# Reading an antibody interface with an Agaricomycetes NAD(P)-binding protein

The target is an NAD(P)-binding protein from Agaricomycetes: MSALQLVWLITGTSTGLGRDLALAALEREKVIATARARSLHLLADLKEKGAETLELDVTAPLDDLKKVADKAAGIYGRVDVLVNNAGYLLVGALKESTPEETFHQFNTNIFGVLYVTRAFLPHMHAWRTGTFVWTGSVAGWV

The starting antibody Fv has heavy (HC) and light (LC) chains, each numbered sequentially: VH: QVQLQESGPGLVKPSETLSLTCSISGVSVSDAFLSWIRQSPGKGLEWIGYILLSEITEYNPSLKSRLTISVDTSKNQFSLKITSVTAADTAVYYCASPSGPTSYLFDYWGQGTPVTVSS VL: EIVLTQSPATLSVSPGGRASLSCRASQSIGRILSWYQQKPGQAPRLVIYGASNRATDISPRFSGSRSGTDFNLTISRMQSGDFAVYFCQQFMLSQYTFGQGTKLEIK

Structure prediction before any mutation:
Amino acid sequence: MSALQLVWLITGTSTGLGRDLALAALEREKVIATARARSLHLLADLKEKGAETLELDVTAPLDDLKKVADKAAGIYGRVDVLVNNAGYLLVGALKESTPEETFHQFNTNIFGVLYVTRAFLPHMHAWRTGTFVWTGSVAGWV
Amino acid sequence: QVQLQESGPGLVKPSETLSLTCSISGVSVSDAFLSWIRQSPGKGLEWIGYILLSEITEYNPSLKSRLTISVDTSKNQFSLKITSVTAADTAVYYCASPSGPTSYLFDYWGQGTPVTVSS
Amino acid sequence: EIVLTQSPATLSVSPGGRASLSCRASQSIGRILSWYQQKPGQAPRLVIYGASNRATDISPRFSGSRSGTDFNLTISRMQSGDFAVYFCQQFMLSQYTFGQGTKLEIK
């Protein structure tokens, strides 16, 4: 039996919880760490520790997210765990807005998370056997 | 264990609608990733489209304007409809599913059902 | 659209011999390539996935490899059940395409 290392894709890994999760997962697993273009350079230490790195903007159009999902899945031939962490940062920014702006930004953040999930679904082990992890809390937002 | 079986008429007249059904056992159609694939001497194996979790569809762009893939959860079936058929639609039709380690492959196949488009 | 080009179209191999089948992708697909075996009158059967991983119950005589956009299926010590048509398949942008096939026949 070959040893199974899970393949993790983690969004928003340039700082904070996403970075810490990537470091922890690298101890036993394969990690694809992502950040927006402006923050990609901040992943250099994760890459040095064995992570693969990719640019990913979770607010990009679905067709662009599909291209990133294809590239990610092509690295190790699979993606087992999708950690949607980048959306947490966007929810935090919403707390400083008016109620009207808050609803618009919340809808935008929800669509981004849904589109990332949707782009990766065809590549992941069947929906019920794959793992989706959501960081951040709607309860913290309310 | 996942099992897939195609059914439908073997002969369809040109300009009419081809309709096929795939019966599924061992998994709910609502939890499955299901494709239609056809095979002809002229084009070999050709992916037609899929339905994922009974909600998300993708179609081969060359066929998209004539295709419908749909689900009947009460019968645990999914179906293919191709309108305005021509001789080019003559093929063996398969339903197929990934249940292996990744979703981009087809490790379960029906036995295939031949369809001829002829007057 | 991603095109998979298989070569040769037909390959003749003596029983006990070694076969090597080629599949080239028109652009990068990473490791997202599968190989299928099809015998007359049967549905295709998955042999290799992720470029190099054997499917369940596939003999270790089958191996897959990748160099860039070039993929190979190698079958050692050919047995009677290995003579069939072989297809490669990719999945990008939610679209599947298949190669045109290589017929592996007894020499």
């Amino acid at each position: 039996m070959s040893a199974l290392q899970l393949v993790w894709l983690i969004t928003g890994t340039s700082t904070g919880l996403g970075r810490d999760l990537a470091l922890a997962a690298l101890e036993r697993e394969k990690v694809i760490a992502t950040a927006r273009a402006r923050s990609l350079h901040l992943l250099a230490d994760l890459k040095e520790k064995g992570a693969e790195t990719l640019e990913l903007d979770v607010t990009a159009p679905l067709d662009d997210l599909k291209k990133v999902a294809d590239k990610a899945a092509g690295i190790y031939g699979r993606v087992d765990v999708l950690v949607n962490n980048a959306g947490y940062l966007l929810v935090g920014a919403l707390k400083e807005s008016t109620p009207e702006e808050t609803f618009h930004q919340f809808n935008t953040n929800i669509f981004g998370v849904l589109y990332v999930t949707r782009a990766f679904l065809p590549h992941m082990h069947a929906w019920r056997t794959g793992t989706f992890v959501w960081t951040g809390s709607v309860a913290g937002w309310v | 264990q996942v099992q897939l079986q195609e059914s439908g008429p073997g002969l369809v007249k040109p300009s009419e609608t081809l309709s096929l059904t795939c019966s599924i056992s061992g998994v709910s159609v609502s939890d499955a990733f299901l494709s239609w694939i056809r095979q002809s001497p002229g084009k070999g194996l050709e992916w037609i489209g899929y339905i994922l979790l009974s909600e998300i569809t993708e179609y081969n762009p060359s066929l998209k304007s004539r295709l419908t893939i749909s689900v009947d959860t009460s019968k645990n079936q999914f179906s293919l409809k191709i309108t305005s058929v021509t001789a080019a639609d003559t093929a063996v039709y398969y339903c197929a599913s990934p249940s292996g380690p990744t979703s981009y492959l087809f490790d379960y196949w029906g036995q295939g059902t031949p369809v001829t488009v002829s007057s | 659209e991603i095109v998979l080009t298989q070569s040769p179209a037909t390959l003749s191999v003596s029983p006990g011999g070694r076969a090597s089948l080629s599949c080239r992708a028109s652009q990068s697909i990473g490791r997202i390539l599968s190989w299928y075996q099809q015998k007359p009158g049967q549905a295709p059967r998955l042999v290799i996935y992720g470029a190099s991983n054997r499917a369940t119950d596939i003999s270790p005589r089958f191996s897959g490899s990748r160099s860039g956009t070039d993929f190979n299926l190698t079958i050692s010590r050919m047995q009677s059940g290995d003579f069939a048509v072989y297809f490669c398949q990719q999945f990008m942008l939610s679209q599947y395409t298949f190669g045109q096939g290589t017929k592996l026949e007894i020499k």

All structures and outcomes here are computed predictions, untested by experiment.

## HC CDR3 and its neighboring loops

What does HC S103L/LC R31G/LC L93G do? It comes out far behind in the prediction. Originally, HC S103 hydrogen-bonds to the backbone of target M124, LC R31 rests against target Y76, and LC L93 against target K66 and K67. Leucine lacks serine's hydroxyl and glycine offers no side chain, which may explain the loss, though the variant cannot be placed reliably. The starting sequence remains the working design.

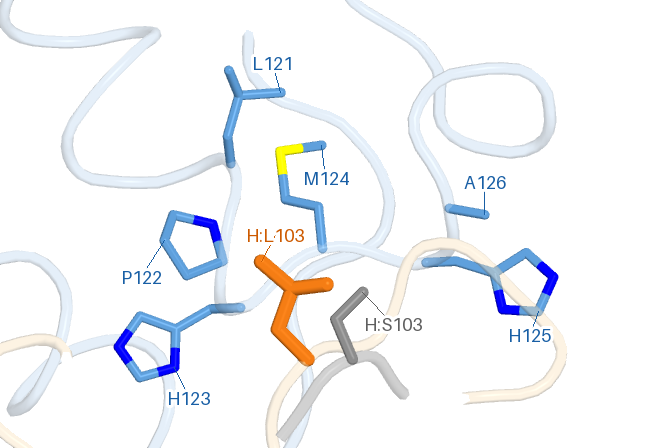
HC S103L is overlaid on the earlier pose near target P122 and M124, with the old side chain gray, the new one orange and target residues blue. Each close-up shows one of several predicted models, with close polar atoms joined by dashes; the text counts only contacts that most of the models share.

How does HC I56Q/HC Y104L/LC S94V fare? The modelled interaction gets much weaker. HC I56 lies against target R118, while the other two positions only graze the target. Polar glutamine may suit that packing poorly, but no dependable structure shows the new contacts.

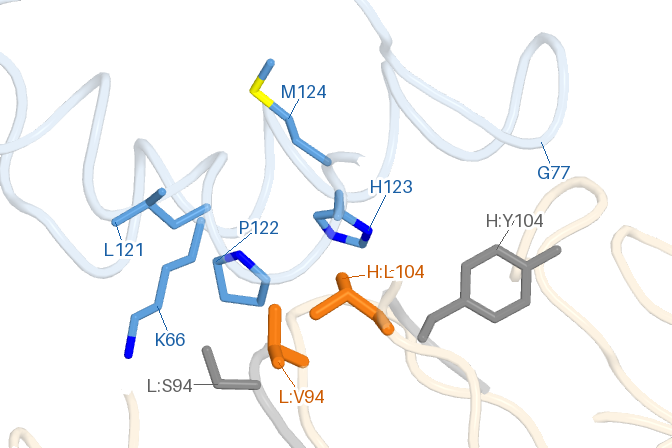
HC Y104L/LC S94V is overlaid on the earlier pose near target K66, G77 and P122.

What about HC D31W/HC E58K/HC S103L? This trial is expected to reduce affinity sharply. HC E58 forms a salt bridge with target K66, so lysine would bring like charges together. The contact of HC D31 with target R128 and the HC S103 hydrogen bond are also at stake, leaving the cause open.

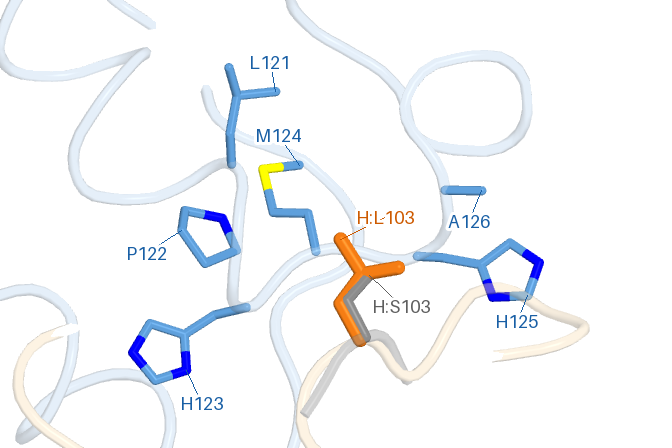
HC S103L is superimposed on the earlier pose beside target L121 through A126.

Does HC L53F/HC P101G/LC N53T change much? The predicted effect is strongly negative. The backbone of HC P101 hydrogen-bonds to target H125, and trading rigid proline for glycine may loosen that loop. HC L53 only brushes target W127, and LC N53 has no lasting contact.

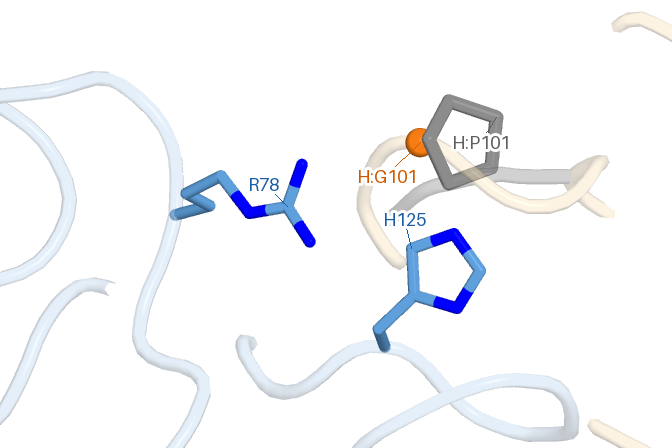
HC P101G appears with target R78 and H125.

What follows from HC F33M/HC L53F/HC S103L? These edits are predicted to destabilize the complex severely. HC F33 and HC S103 both sit against target P122, whose nonpolar ring suits an aromatic partner. Reshaping both may spoil the fit, although the new arrangement is uncertain.

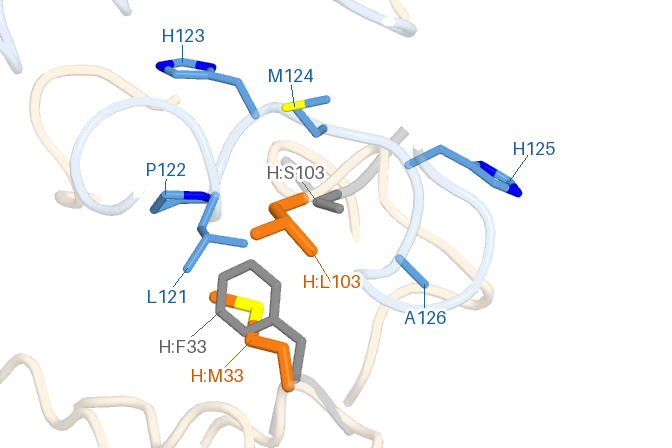
HC F33M/HC S103L is overlaid on the earlier pose around target P122 and M124.

## The LC loops and the target helix around K66 and D70

Where does HC D31S/LC L93V/LC S94G land? It falls far behind in the prediction. LC L93 meets target K66 and K67, and its backbone hydrogen-bonds to target D70. Valine could keep that bond, but its shorter side chain may fit the helix less well. The accompanying edits could also contribute.

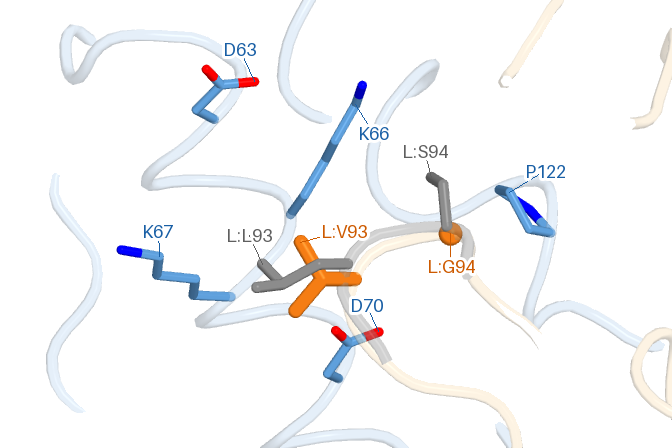
LC L93V/LC S94G appears with target K66, K67 and D70.

What happens with HC L53F/HC S103G/LC I32G? Affinity is expected to drop steeply. LC I32 covers target A73, G74 and G77, small residues that let a hydrophobic side chain approach closely. Glycine presumably leaves this patch bare, while HC S103 again loses its hydroxyl.

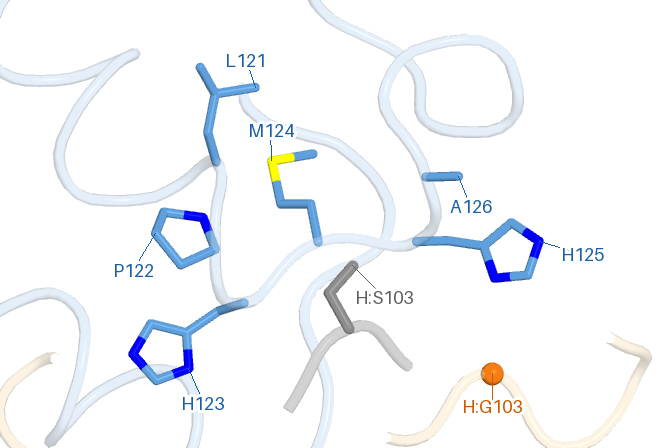
HC S103G is laid onto the earlier pose near target P122 and M124.

How does the complex respond to HC E58R/LC G30S/LC S94N? The modelled interaction becomes far weaker. Arginine, like lysine earlier, reverses the charge facing target K66. Repulsion is plausible, though the two LC positions, which scarcely reach the target, could affect loop shape.

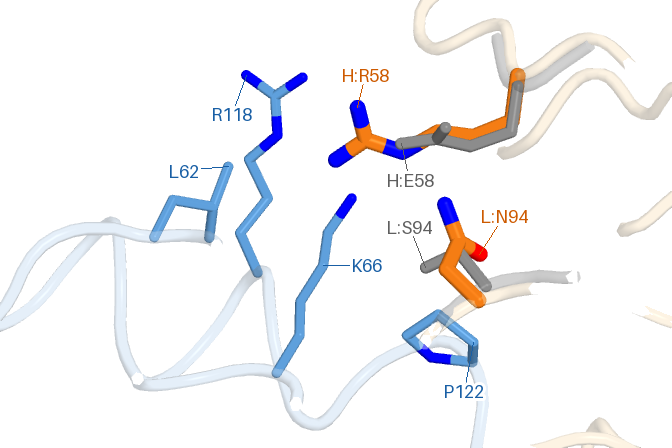
HC E58R/LC S94N is overlaid on the earlier pose near target K66, R118 and P122.

## Around target P122 and H123

What is the effect of HC I56F/HC S103A/LC L93I? It is predicted to be strongly negative. Alanine is close to serine in size but cannot make its side-chain bond to target M124. Extra bulk beside target R118 and altered branching beside target K66 are other possible causes.

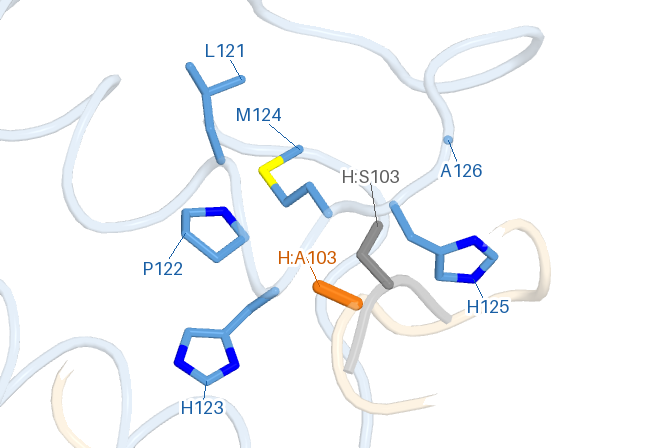
HC S103A appears with target P122, H123 and M124.

And HC Y50S/HC S103R/LC L93I? This combination is predicted to destabilize the complex greatly. Arginine can donate hydrogen bonds, but is probably too long to replace serine beside target M124. HC Y50S also removes a ring that skims target P122, and LC L93I reshapes the helix contact.

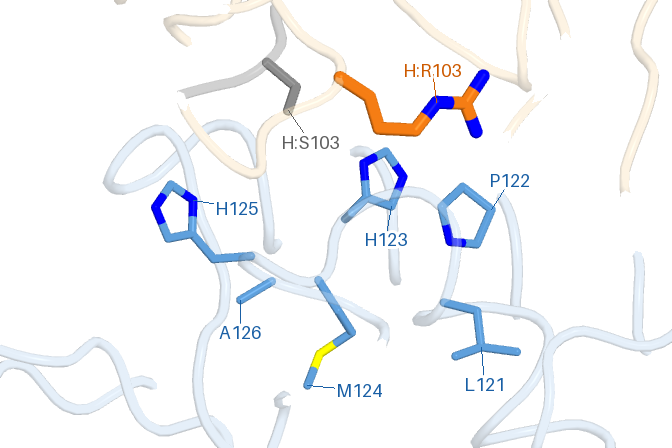
HC S103R is shown beside target P122, M124 and H125.

How does HC Y50L/HC L53R/LC F91L compare? It comes out far behind the working design in the prediction. LC F91 nestles against target P122 and H123, and leucine may substitute poorly for its flat ring. Without a trustworthy pose or a lone edit, that remains an inference.

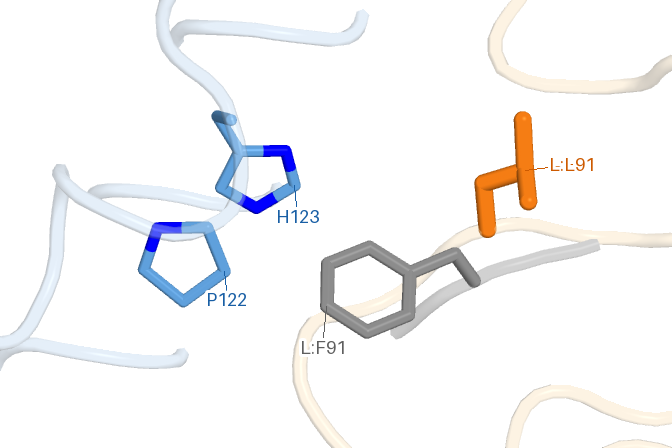
LC F91L is superimposed on the earlier pose beside target P122 and H123.

What comes of HC D31Y/HC L53W/HC S103I? The modelled interaction weakens greatly. Larger side chains replace those near target R128, W127 and P122, so crowding is possible. Like every replacement tried at HC S103, isoleucine also lacks the hydroxyl.

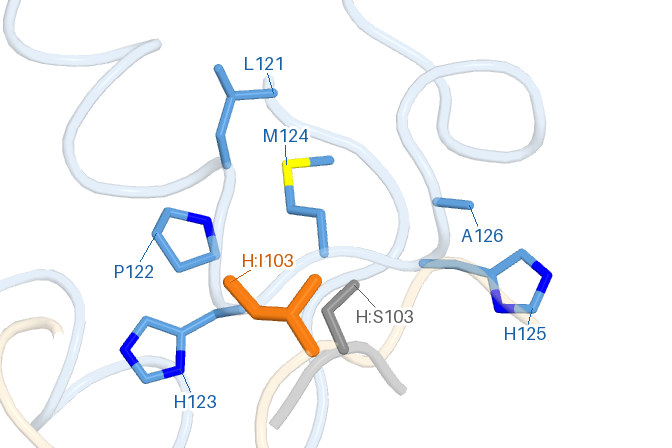
HC S103I is overlaid on the earlier pose near target P122 and M124.

## The target loops around R78 and H125

What does HC F33M/LC I32L/LC F91Y bring? It comes out ahead in the prediction and becomes the working design. LC Y91 stays aromatic and trades packing at target P122 and H123 for a hydrogen bond to the backbone of target G77. LC L32 still covers target A73, G74 and G77 and now reaches target D70 and H123. HC M33 touches target P122 more lightly than phenylalanine does.

Elsewhere, HC Y104 settles against target R78 and hydrogen-bonds to it and to target D80. HC G100 loses its backbone bond to target H125, and LC L93 leaves target K67. The new contacts plausibly outweigh the losses, but no single edit can take the credit.

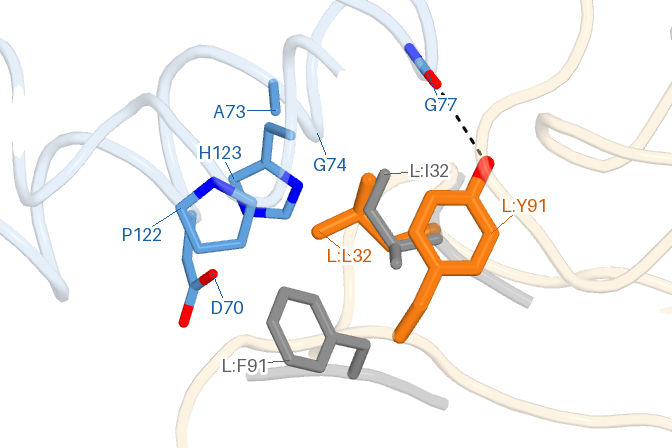
LC I32L/LC F91Y appears with target D70, A73, G74, G77 and H123.

How does HC Y50R/HC S97E/HC P101Y fare on this background? It is expected to reduce affinity greatly and is not kept. In the working design, HC Y50 leans on target P122, HC P101 grazes target T129, and HC S97 has no stable contact. Lost ring packing or a reshaped HC CDR3 may be responsible, but the variant's placement is unreliable.

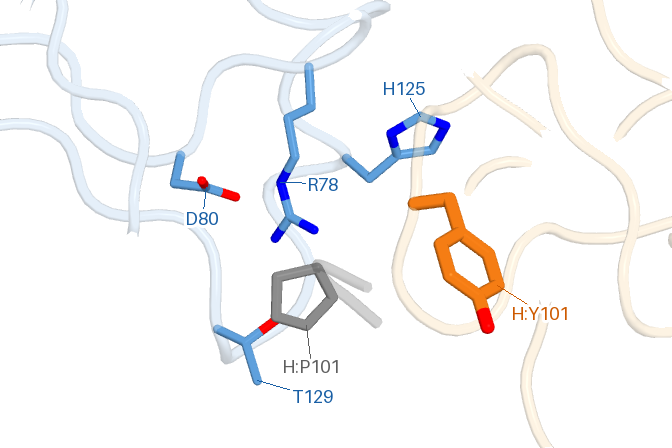
HC P101Y is overlaid on the earlier pose near target R78, D80, H125 and T129.

What about HC L53D/HC S99G/LC S94G? The predicted effect is positive, and all three edits join the working design. HC L53 rests against target L121, whereas HC D53 hydrogen-bonds to target H125, a suitable donor for a carboxylate. Meanwhile, HC Y104 loses its bond to target D80. Neither glycine touches the target consistently, so contacts do not explain any part they play.

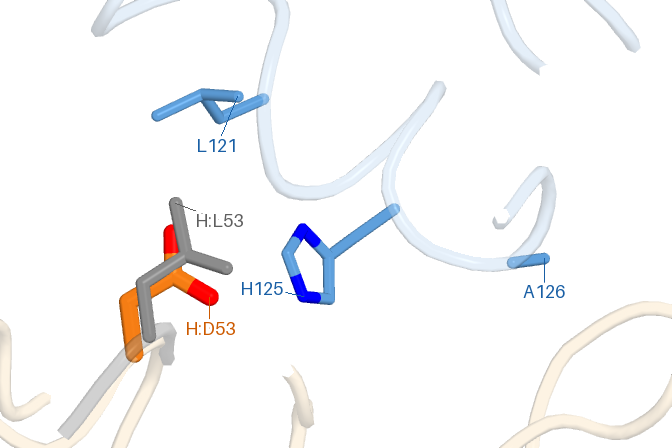
HC L53D appears with target L121, H125 and A126.

## The whole interface

The best design carries HC F33M/HC L53D/HC S99G/LC I32L/LC F91Y/LC S94G. It comes out far ahead of the start in the prediction, with moderate confidence in its interface.

Its sequence is: VH: QVQLQESGPGLVKPSETLSLTCSISGVSVSDAMLSWIRQSPGKGLEWIGYILDSEITEYNPSLKSRLTISVDTSKNQFSLKITSVTAADTAVYYCASPGGPTSYLFDYWGQGTPVTVSS VL: EIVLTQSPATLSVSPGGRASLSCRASQSIGRLLSWYQQKPGQAPRLVIYGASNRATDISPRFSGSRSGTDFNLTISRMQSGDFAVYFCQQYMLGQYTFGQGTKLEIK

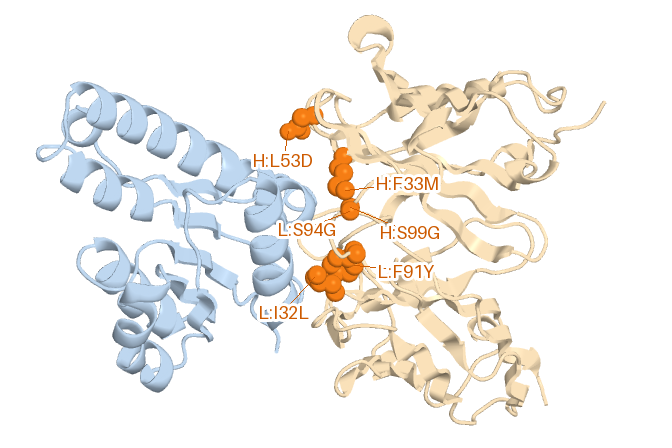
The final complex shows the target in pale blue, the binder in pale orange and the side chains that differ from the start as orange spheres.

The predictions favor nonpolar cover over the target's helices. LC L32, M92 and L93 together span target K66, D70, A73 and G74, with the leucines also reaching target H123. HC Y50 and L52 meet target P122, and HC I56 meets target R118.

At the target's loops, they favor hydrogen-bonding side chains: LC Y91 for the backbone of target G77, LC Y49 for target R78, and HC D53 for target H125. HC Y104 adds an aromatic surface against target R78 and A126, while the backbones of HC D31, HC P101, LC R31 and LC L93 supply further hydrogen bonds.

They disfavor combinations that put a positive charge at HC 58, strip the side chain from LC 32, remove the ring at HC 50 or LC 91, or replace HC P101, HC S103 or LC L93. These cautions are tentative, since no edit is tried alone, and HC E58 and S103 are not among the final design's main contacts.